The target was an ASCH domain-containing protein from Chloroflexota.

Target sequence: MNDPVAYLDAIKLRLIASPIIAEYRIVKERATRTDGYLRVRATLVNGDSLELVEAFERGRSEIVVLDYRHQWMDAVQSRLRRRWDGAPHHPELSGFPHHVHAENEEHVIAGHPMSILAILDELERLT

Starting nanobody, numbered sequentially along the chain: DVQLVESGGGLVQPGGSLRLSCAASESIFKGNTMAWYRQGPGEQRELVAVINPYGNTFYADSVKGRFTISRDNAKNMVYLLMSNLRPEDTAVYYCNRYNSTPWGQGTQVTVSS

Here is the predicted structure of the unmutated complex.
Amino acid sequence: MNDPVAYLDAIKLRLIASPIIAEYRIVKERATRTDGYLRVRATLVNGDSLELVEAFERGRSEIVVLDYRHQWMDAVQSRLRRRWDGAPHHPELSGFPHHVHAENEEHVIAGHPMSILAILDELERLT
Amino acid sequence: DVQLVESGGGLVQPGGSLRLSCAASESIFKGNTMAWYRQGPGEQRELVAVINPYGNTFYADSVKGRFTISRDNAKNMVYLLMSNLRPEDTAVYYCNRYNSTPWGQGTQVTVSS
């Protein structure tokens, strides 16, 4: 599947069906025939907060993730549990510009491109 | 024992309203995301609306603004309020846990003048 509109719907369905999402609010969404964007703020069932941001475009046979920033904070939003982004802050890491910030902003781990769908799968394993 | 029972279908004129009900067993319903689907003549079954245990909802584009899904967690019931009905809404409507089998018998909705 490579339709940005259908992909956006698939993300929304994944959020609705996730056993770890208590509630969420779409902050911004856009989808055209060629590209899309989604920003979501969610509360997890354990009380933690999660912000999900993804920009994407139509590829030949699948959706291509253009950019992303996902952030998982504890319930009082004072401690970072993990952040995934493609920002060019750590060019020395394998998989640049994709990387993961663990526990606090000083612990940076090399990452892979991470769609919202992939993040929800990973969080369901961790929690 | 019967695990899913859809009801409330019938014949209605264009522009009319119907309210569908789904009684589900506790094992299907409790804590689970529930959905309504429909299958028109010669069509594949399609998703209509989804609701999770916390009340978040999703609607197919074809029904947005006209249909409302709701649930009563105390009674293990899911509802679909259909307003401003069109001939294209004619289908057998099914309730189930989202992305699950097996299916109930469904309830027929016919929109016709």

All structures and binding outcomes described here were computed, and none was measured.

The first variant was N52F, in the nanobody's CDR2, where the asparagine rested against the target's I16. Predicted binding was greatly reduced, and the complex could no longer be modelled with confidence. The phenyl ring may simply have been too large for a spot that held a small polar side chain.

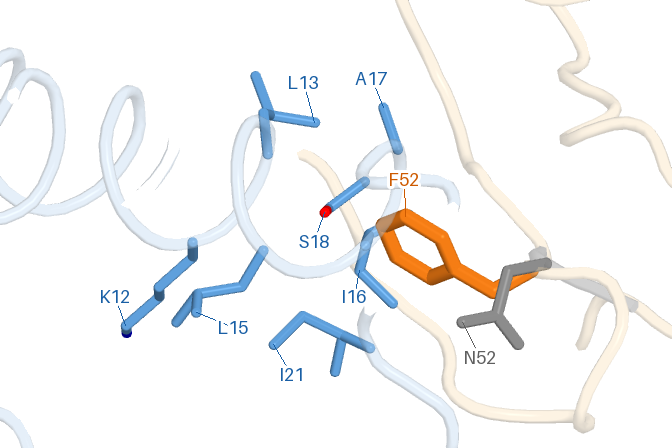
N52F laid onto the earlier design's pose near target L13, I16 and A17, with the old side chain gray, the new one orange and target residues blue. Dashes in these pictures mark polar contacts in a single prediction; the discussion ignores those that don't recur across predictions.

T33Y, in CDR1, replaced a threonine that hydrogen-bonded to the backbone of target I16. This swap was predicted to be strongly deleterious. No reliable binding arrangement emerged, perhaps because there was no room for a tyrosine so close to the target's main chain.

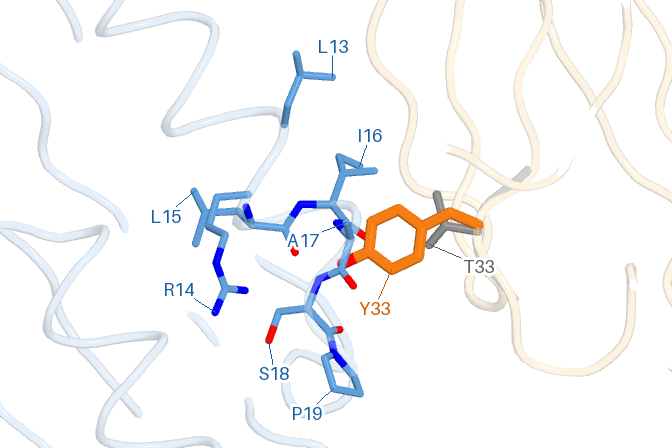
T33Y overlaid on the earlier design's pose, beside target I16, A17 and S18.

Back in CDR2, N56D altered an asparagine that lay against target I16 and Y24. Predicted affinity was lower. The aspartate kept only Y24, while the nanobody's Y54 lost target V45 and its F58 lost target K12. Aspartate is shaped much like asparagine, so the likely problem was a negative charge near hydrophobic side chains and the target's acidic E23.

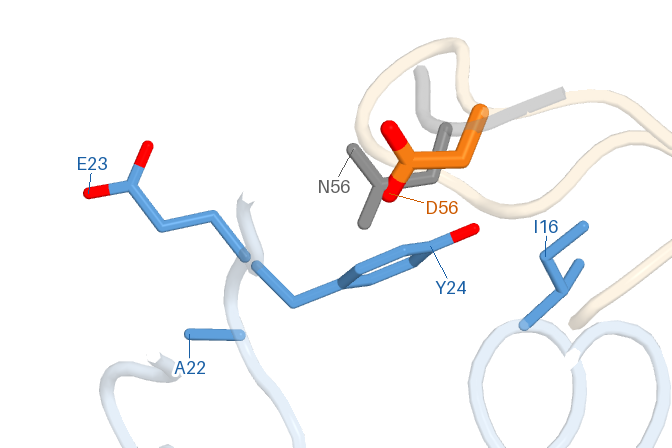
N56D with target I16, A22, E23 and Y24.

F58Q removed a CDR2 ring that lay across target D9, K12 and L13. The variant was expected to be a much weaker binder, and its placement on the target was uncertain. A flexible, polar glutamine probably could not replace the broad face that the ring presented to this helix.

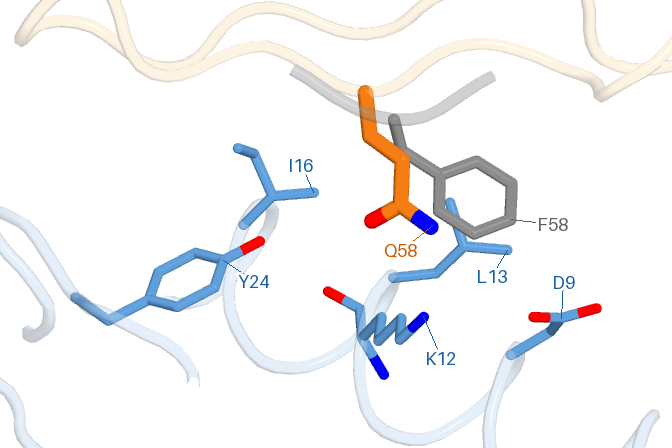
F58Q near target D9, K12 and L13.

T33V exchanged the threonine's hydroxyl for a methyl group, at the position that hydrogen-bonded to the target's I16 backbone. Predicted binding improved, and this became the best design so far. The valine made only glancing contact with target I16 and A17. The hydrogen bond was evidently dispensable, and a nonpolar group of the same size may have suited these nonpolar neighbours better.

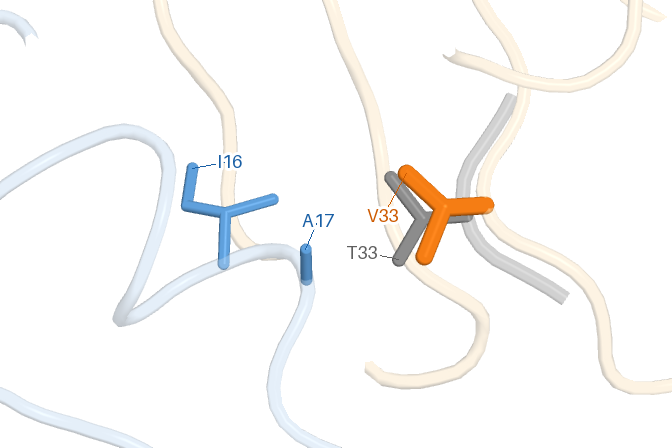
T33V beside target I16 and A17.

With V33 in place, the nanobody's N56 touched target I16 and E23 and hydrogen-bonded to the backbone of A22. Swapping it for methionine, N56M, was predicted to be beneficial and was carried forward. The methionine lay along E23 and Y24, and the nanobody's N52 moved its hydrogen bond from the backbone of I16 to that of A22. A long, uncharged side chain plausibly fitted this strand well, with N52 taking over the polar role.

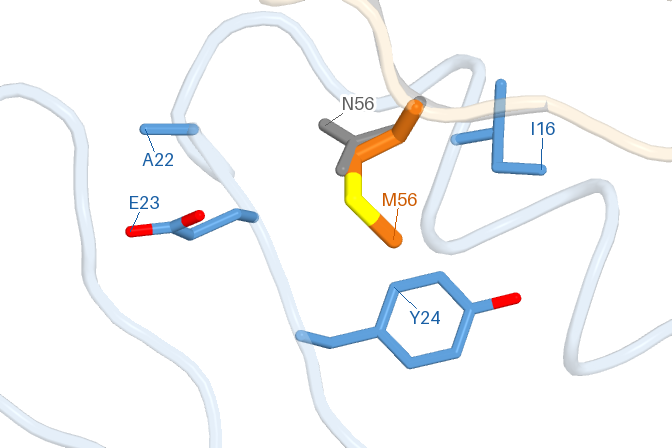
N56M among target I16, A22, E23 and Y24.

Next door in CDR2, T57I changed a threonine that only grazed target I16. Predicted affinity fell below that of the best design so far. The isoleucine made no closer contact, and although the nanobody's M56 reached I16, its N52 bond reverted from A22 to I16 and its F58 lost target K12. The cost seemed to be indirect, through a shift of the loop.

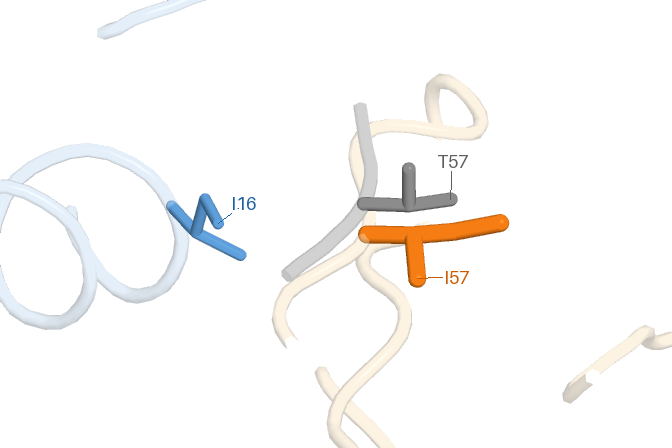
T57I and target I16.

M56H put an imidazole ring where the methionine lay on target E23 and Y24. The swap was predicted to be highly deleterious. Histidine touched the same residues, but the nanobody's N52 switched back to the I16 backbone and its Y54 lost target V45. A stiffer, more polar side chain may have kept the rest of CDR2 from settling.

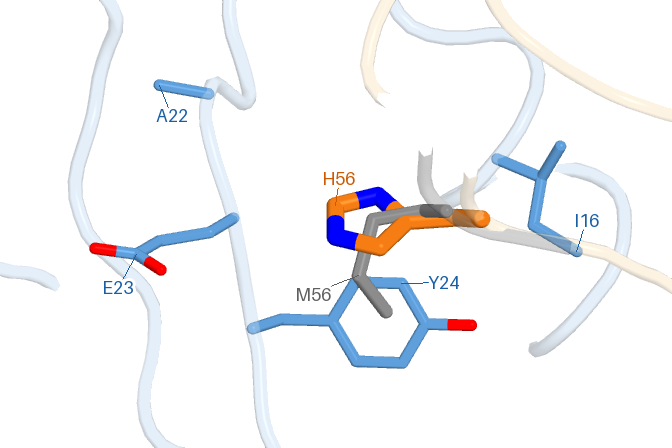
M56H against target E23 and Y24, with I16 and A22 nearby.

In CDR3, S100G trimmed a serine that had no consistent contact with the target. Predicted binding was essentially unchanged, and the serine was kept. The glycine made no lasting contact either, as would fit a position outside the interface.

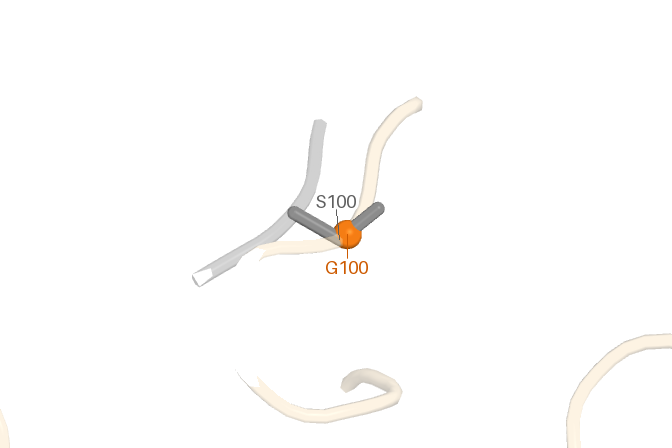
S100G, with no target residue close enough to be drawn.

Y54D replaced the CDR2 tyrosine that sat on target A22 and V45. A much weaker binder was expected from this variant. The aspartate just brushed A22, and the nanobody's N52 bond moved from A22 to I16. A short, charged side chain was probably a poor cover for this hydrophobic patch.

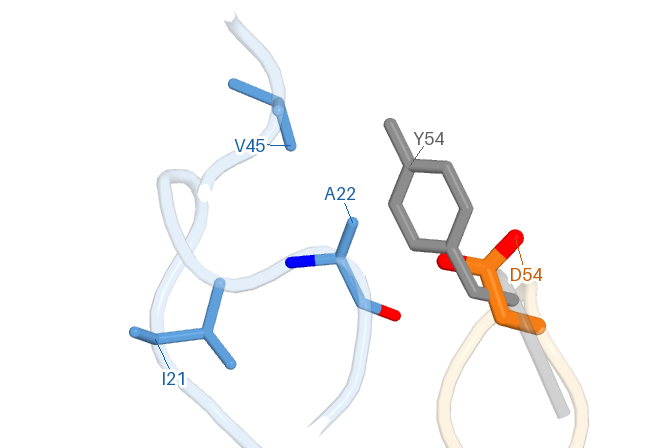
Y54D near target I21, A22 and V45.

M56I offered a branched hydrophobic side chain in place of the methionine on target E23 and Y24. Predicted affinity was far lower. The isoleucine kept those contacts and added I16, yet the nanobody's N52 lost its bond to the A22 backbone. Hydrophobicity alone was apparently not enough, and branching next to the main chain may have crowded the loop.

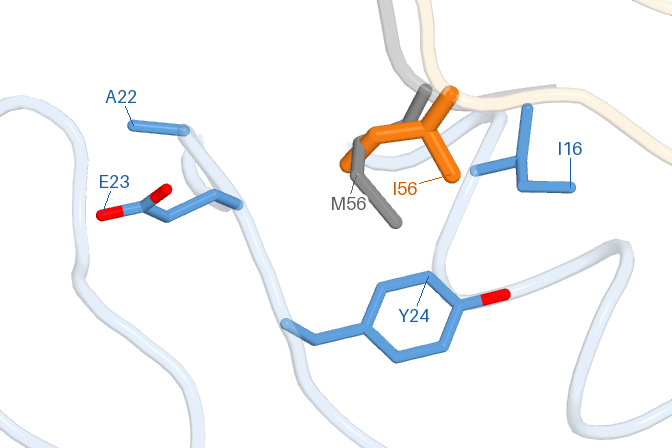
M56I with target I16, A22, E23 and Y24.

Y54M tried a flexible, nonpolar replacement for the tyrosine over target A22 and V45. Predicted binding was reduced, though less severely than with aspartate. The methionine skimmed A22 and missed V45, and the nanobody's N52 again bonded to I16 instead of A22. A thin chain probably could not span the patch as the ring did.

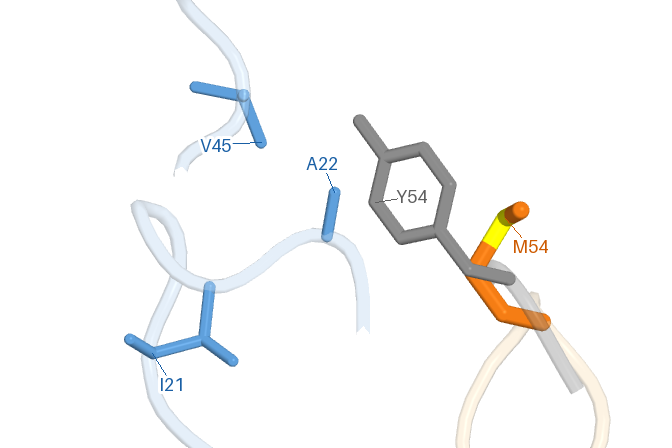
Y54M near target I21, A22 and V45.

M56E introduced a side chain of similar length but negative charge where the methionine touched target E23 and Y24. This was predicted to be very deleterious. The glutamate lay on I16 and Y24 and no longer touched E23. The nanobody's V50 gained contact with I16, while its N52 traded the A22 bond for I16. Repulsion from E23 would fit both this result and the earlier aspartate.

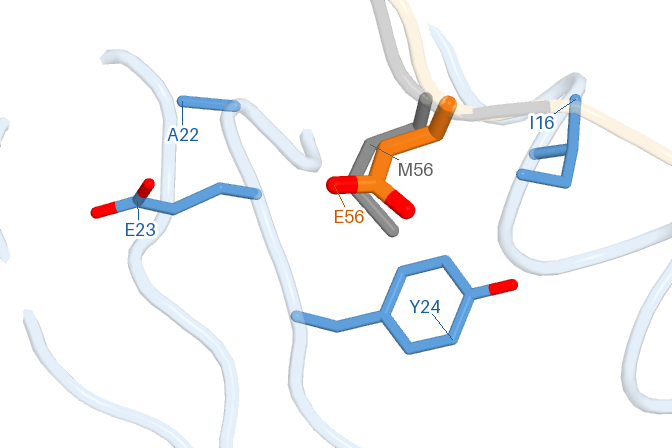
M56E among target I16, A22, E23 and Y24.

F58Y added a hydroxyl to the ring lying on target D9, K12 and L13. The variant was expected to be a stronger binder and became the best design so far. The tyrosine gave up K12 but stayed on D9 and L13 and formed a hydrogen bond to D9. Target I16 gained contact with the nanobody's V50 and M56 while losing N52. The benefit likely came from keeping the aromatic face and giving the aspartate a partner.

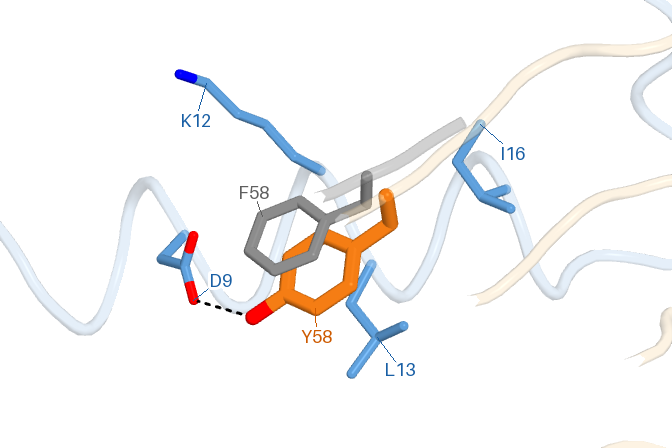
F58Y beside target D9, K12, L13 and I16.

Y54P, made on this new background, put proline in place of the ring covering target A22 and V45. Predicted affinity dropped sharply. The proline hardly reached A22, the nanobody's N52 returned to I16, and its Y58 lost both the hydrogen bond and the packing with target D9. Besides removing the ring, proline's constrained backbone may have reshaped CDR2.

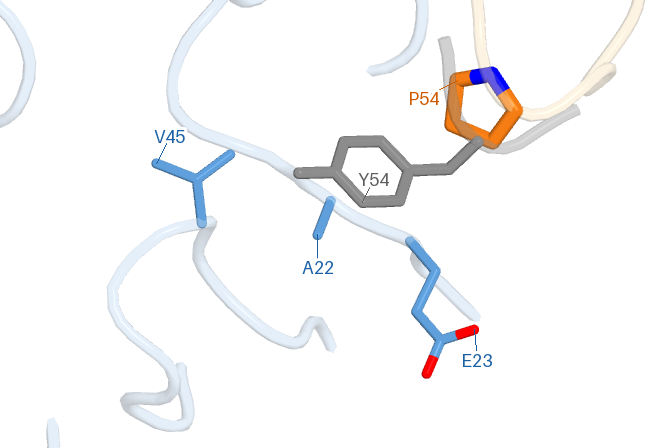
Y54P near target A22, E23 and V45.

V33L lengthened the CDR1 valine, which by then sat against target A17. Predicted binding was much reduced. The leucine touched both I16 and A17, but the nanobody's Y54 came off A22 and V45, its N52 switched to the I16 backbone, and its K64 came near the like-charged target K12. As with tyrosine here, extra bulk seemed to interfere with how the nanobody sat.

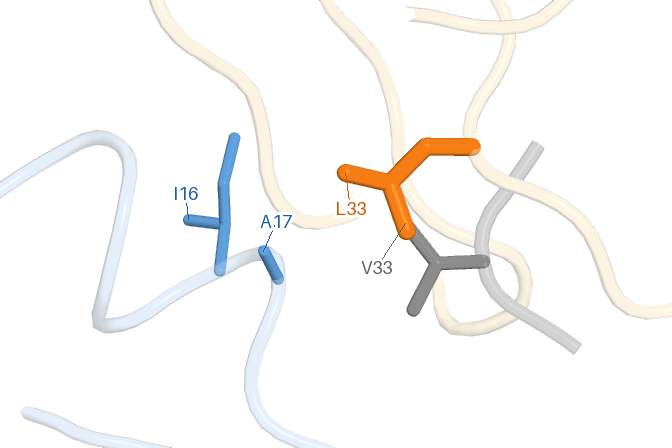
V33L against target I16 and A17.

Y54I placed a compact, branched side chain where the tyrosine met target A22 and V45. The swap was predicted to be strongly deleterious. The isoleucine touched E23 instead, and the nanobody's N52 lost its A22 bond. New contacts between N52 and target I16, and a salt bridge from the nanobody's K64 to target D9, did not compensate. The tyrosine's reach and flat shape again appeared to matter.

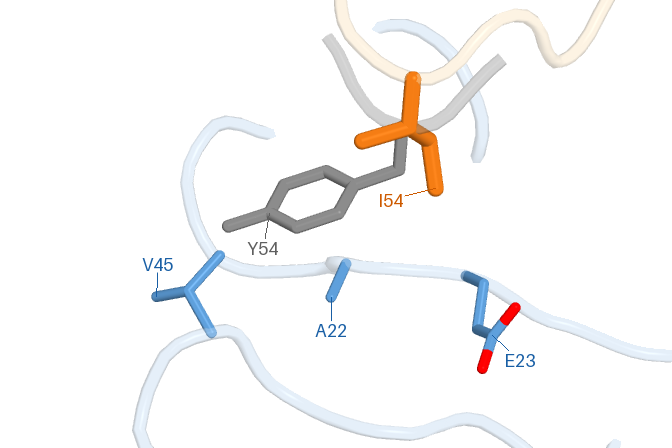
Y54I with target A22, E23 and V45.

The best design overall carried T33V+N56M+F58Y. It was expected to be a much stronger binder than the starting nanobody, and its interface was modelled with confidence.

Final sequence: DVQLVESGGGLVQPGGSLRLSCAASESIFKGNVMAWYRQGPGEQRELVAVINPYGMTYYADSVKGRFTISRDNAKNMVYLLMSNLRPEDTAVYYCNRYNSTPWGQGTQVTVSS

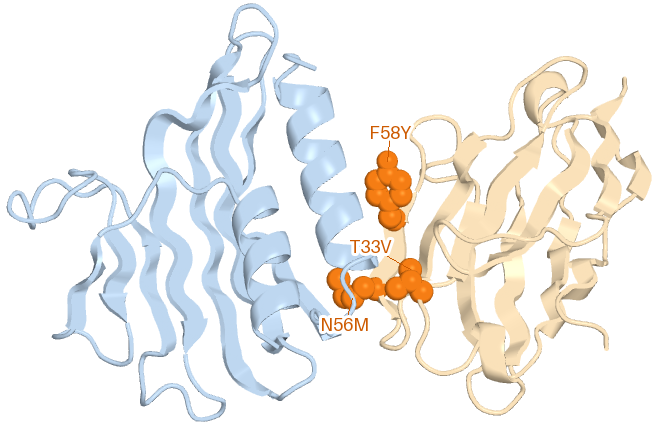
The final complex, with the target pale blue, the nanobody pale orange and the side chains that differ from the start as orange spheres.

For this target, the predictions favored nonpolar cover over L13, I16 and A17 on the helix, extending to the strand at A22 to Y24 and to V45. The nanobody's L47, V50 and Y98 contributed to the helix contacts, though none was varied. Position 33 did best with a small nonpolar valine against target A17. Position 58 favored an aromatic ring on target L13, preferably a tyrosine that could hydrogen-bond to D9.

Along the strand, the predictions favored a flexible, unbranched, uncharged methionine at nanobody position 56, and a tyrosine at 54 bridging target A22 and V45. Asparagine was preferred to phenylalanine at 52. Its hydrogen bond to the target's A22 backbone, once formed, was lost in every variant with lower predicted affinity, although it may have been a sign of a well-seated loop as much as a cause.

The swaps to avoid, by these predictions, were added bulk at 33 or 52, acidic, branched or histidine side chains at 56, isoleucine at 57, and loss of the ring at 54 or 58. Touching more of the target at one position did not help when the rest of CDR2 lost its contacts.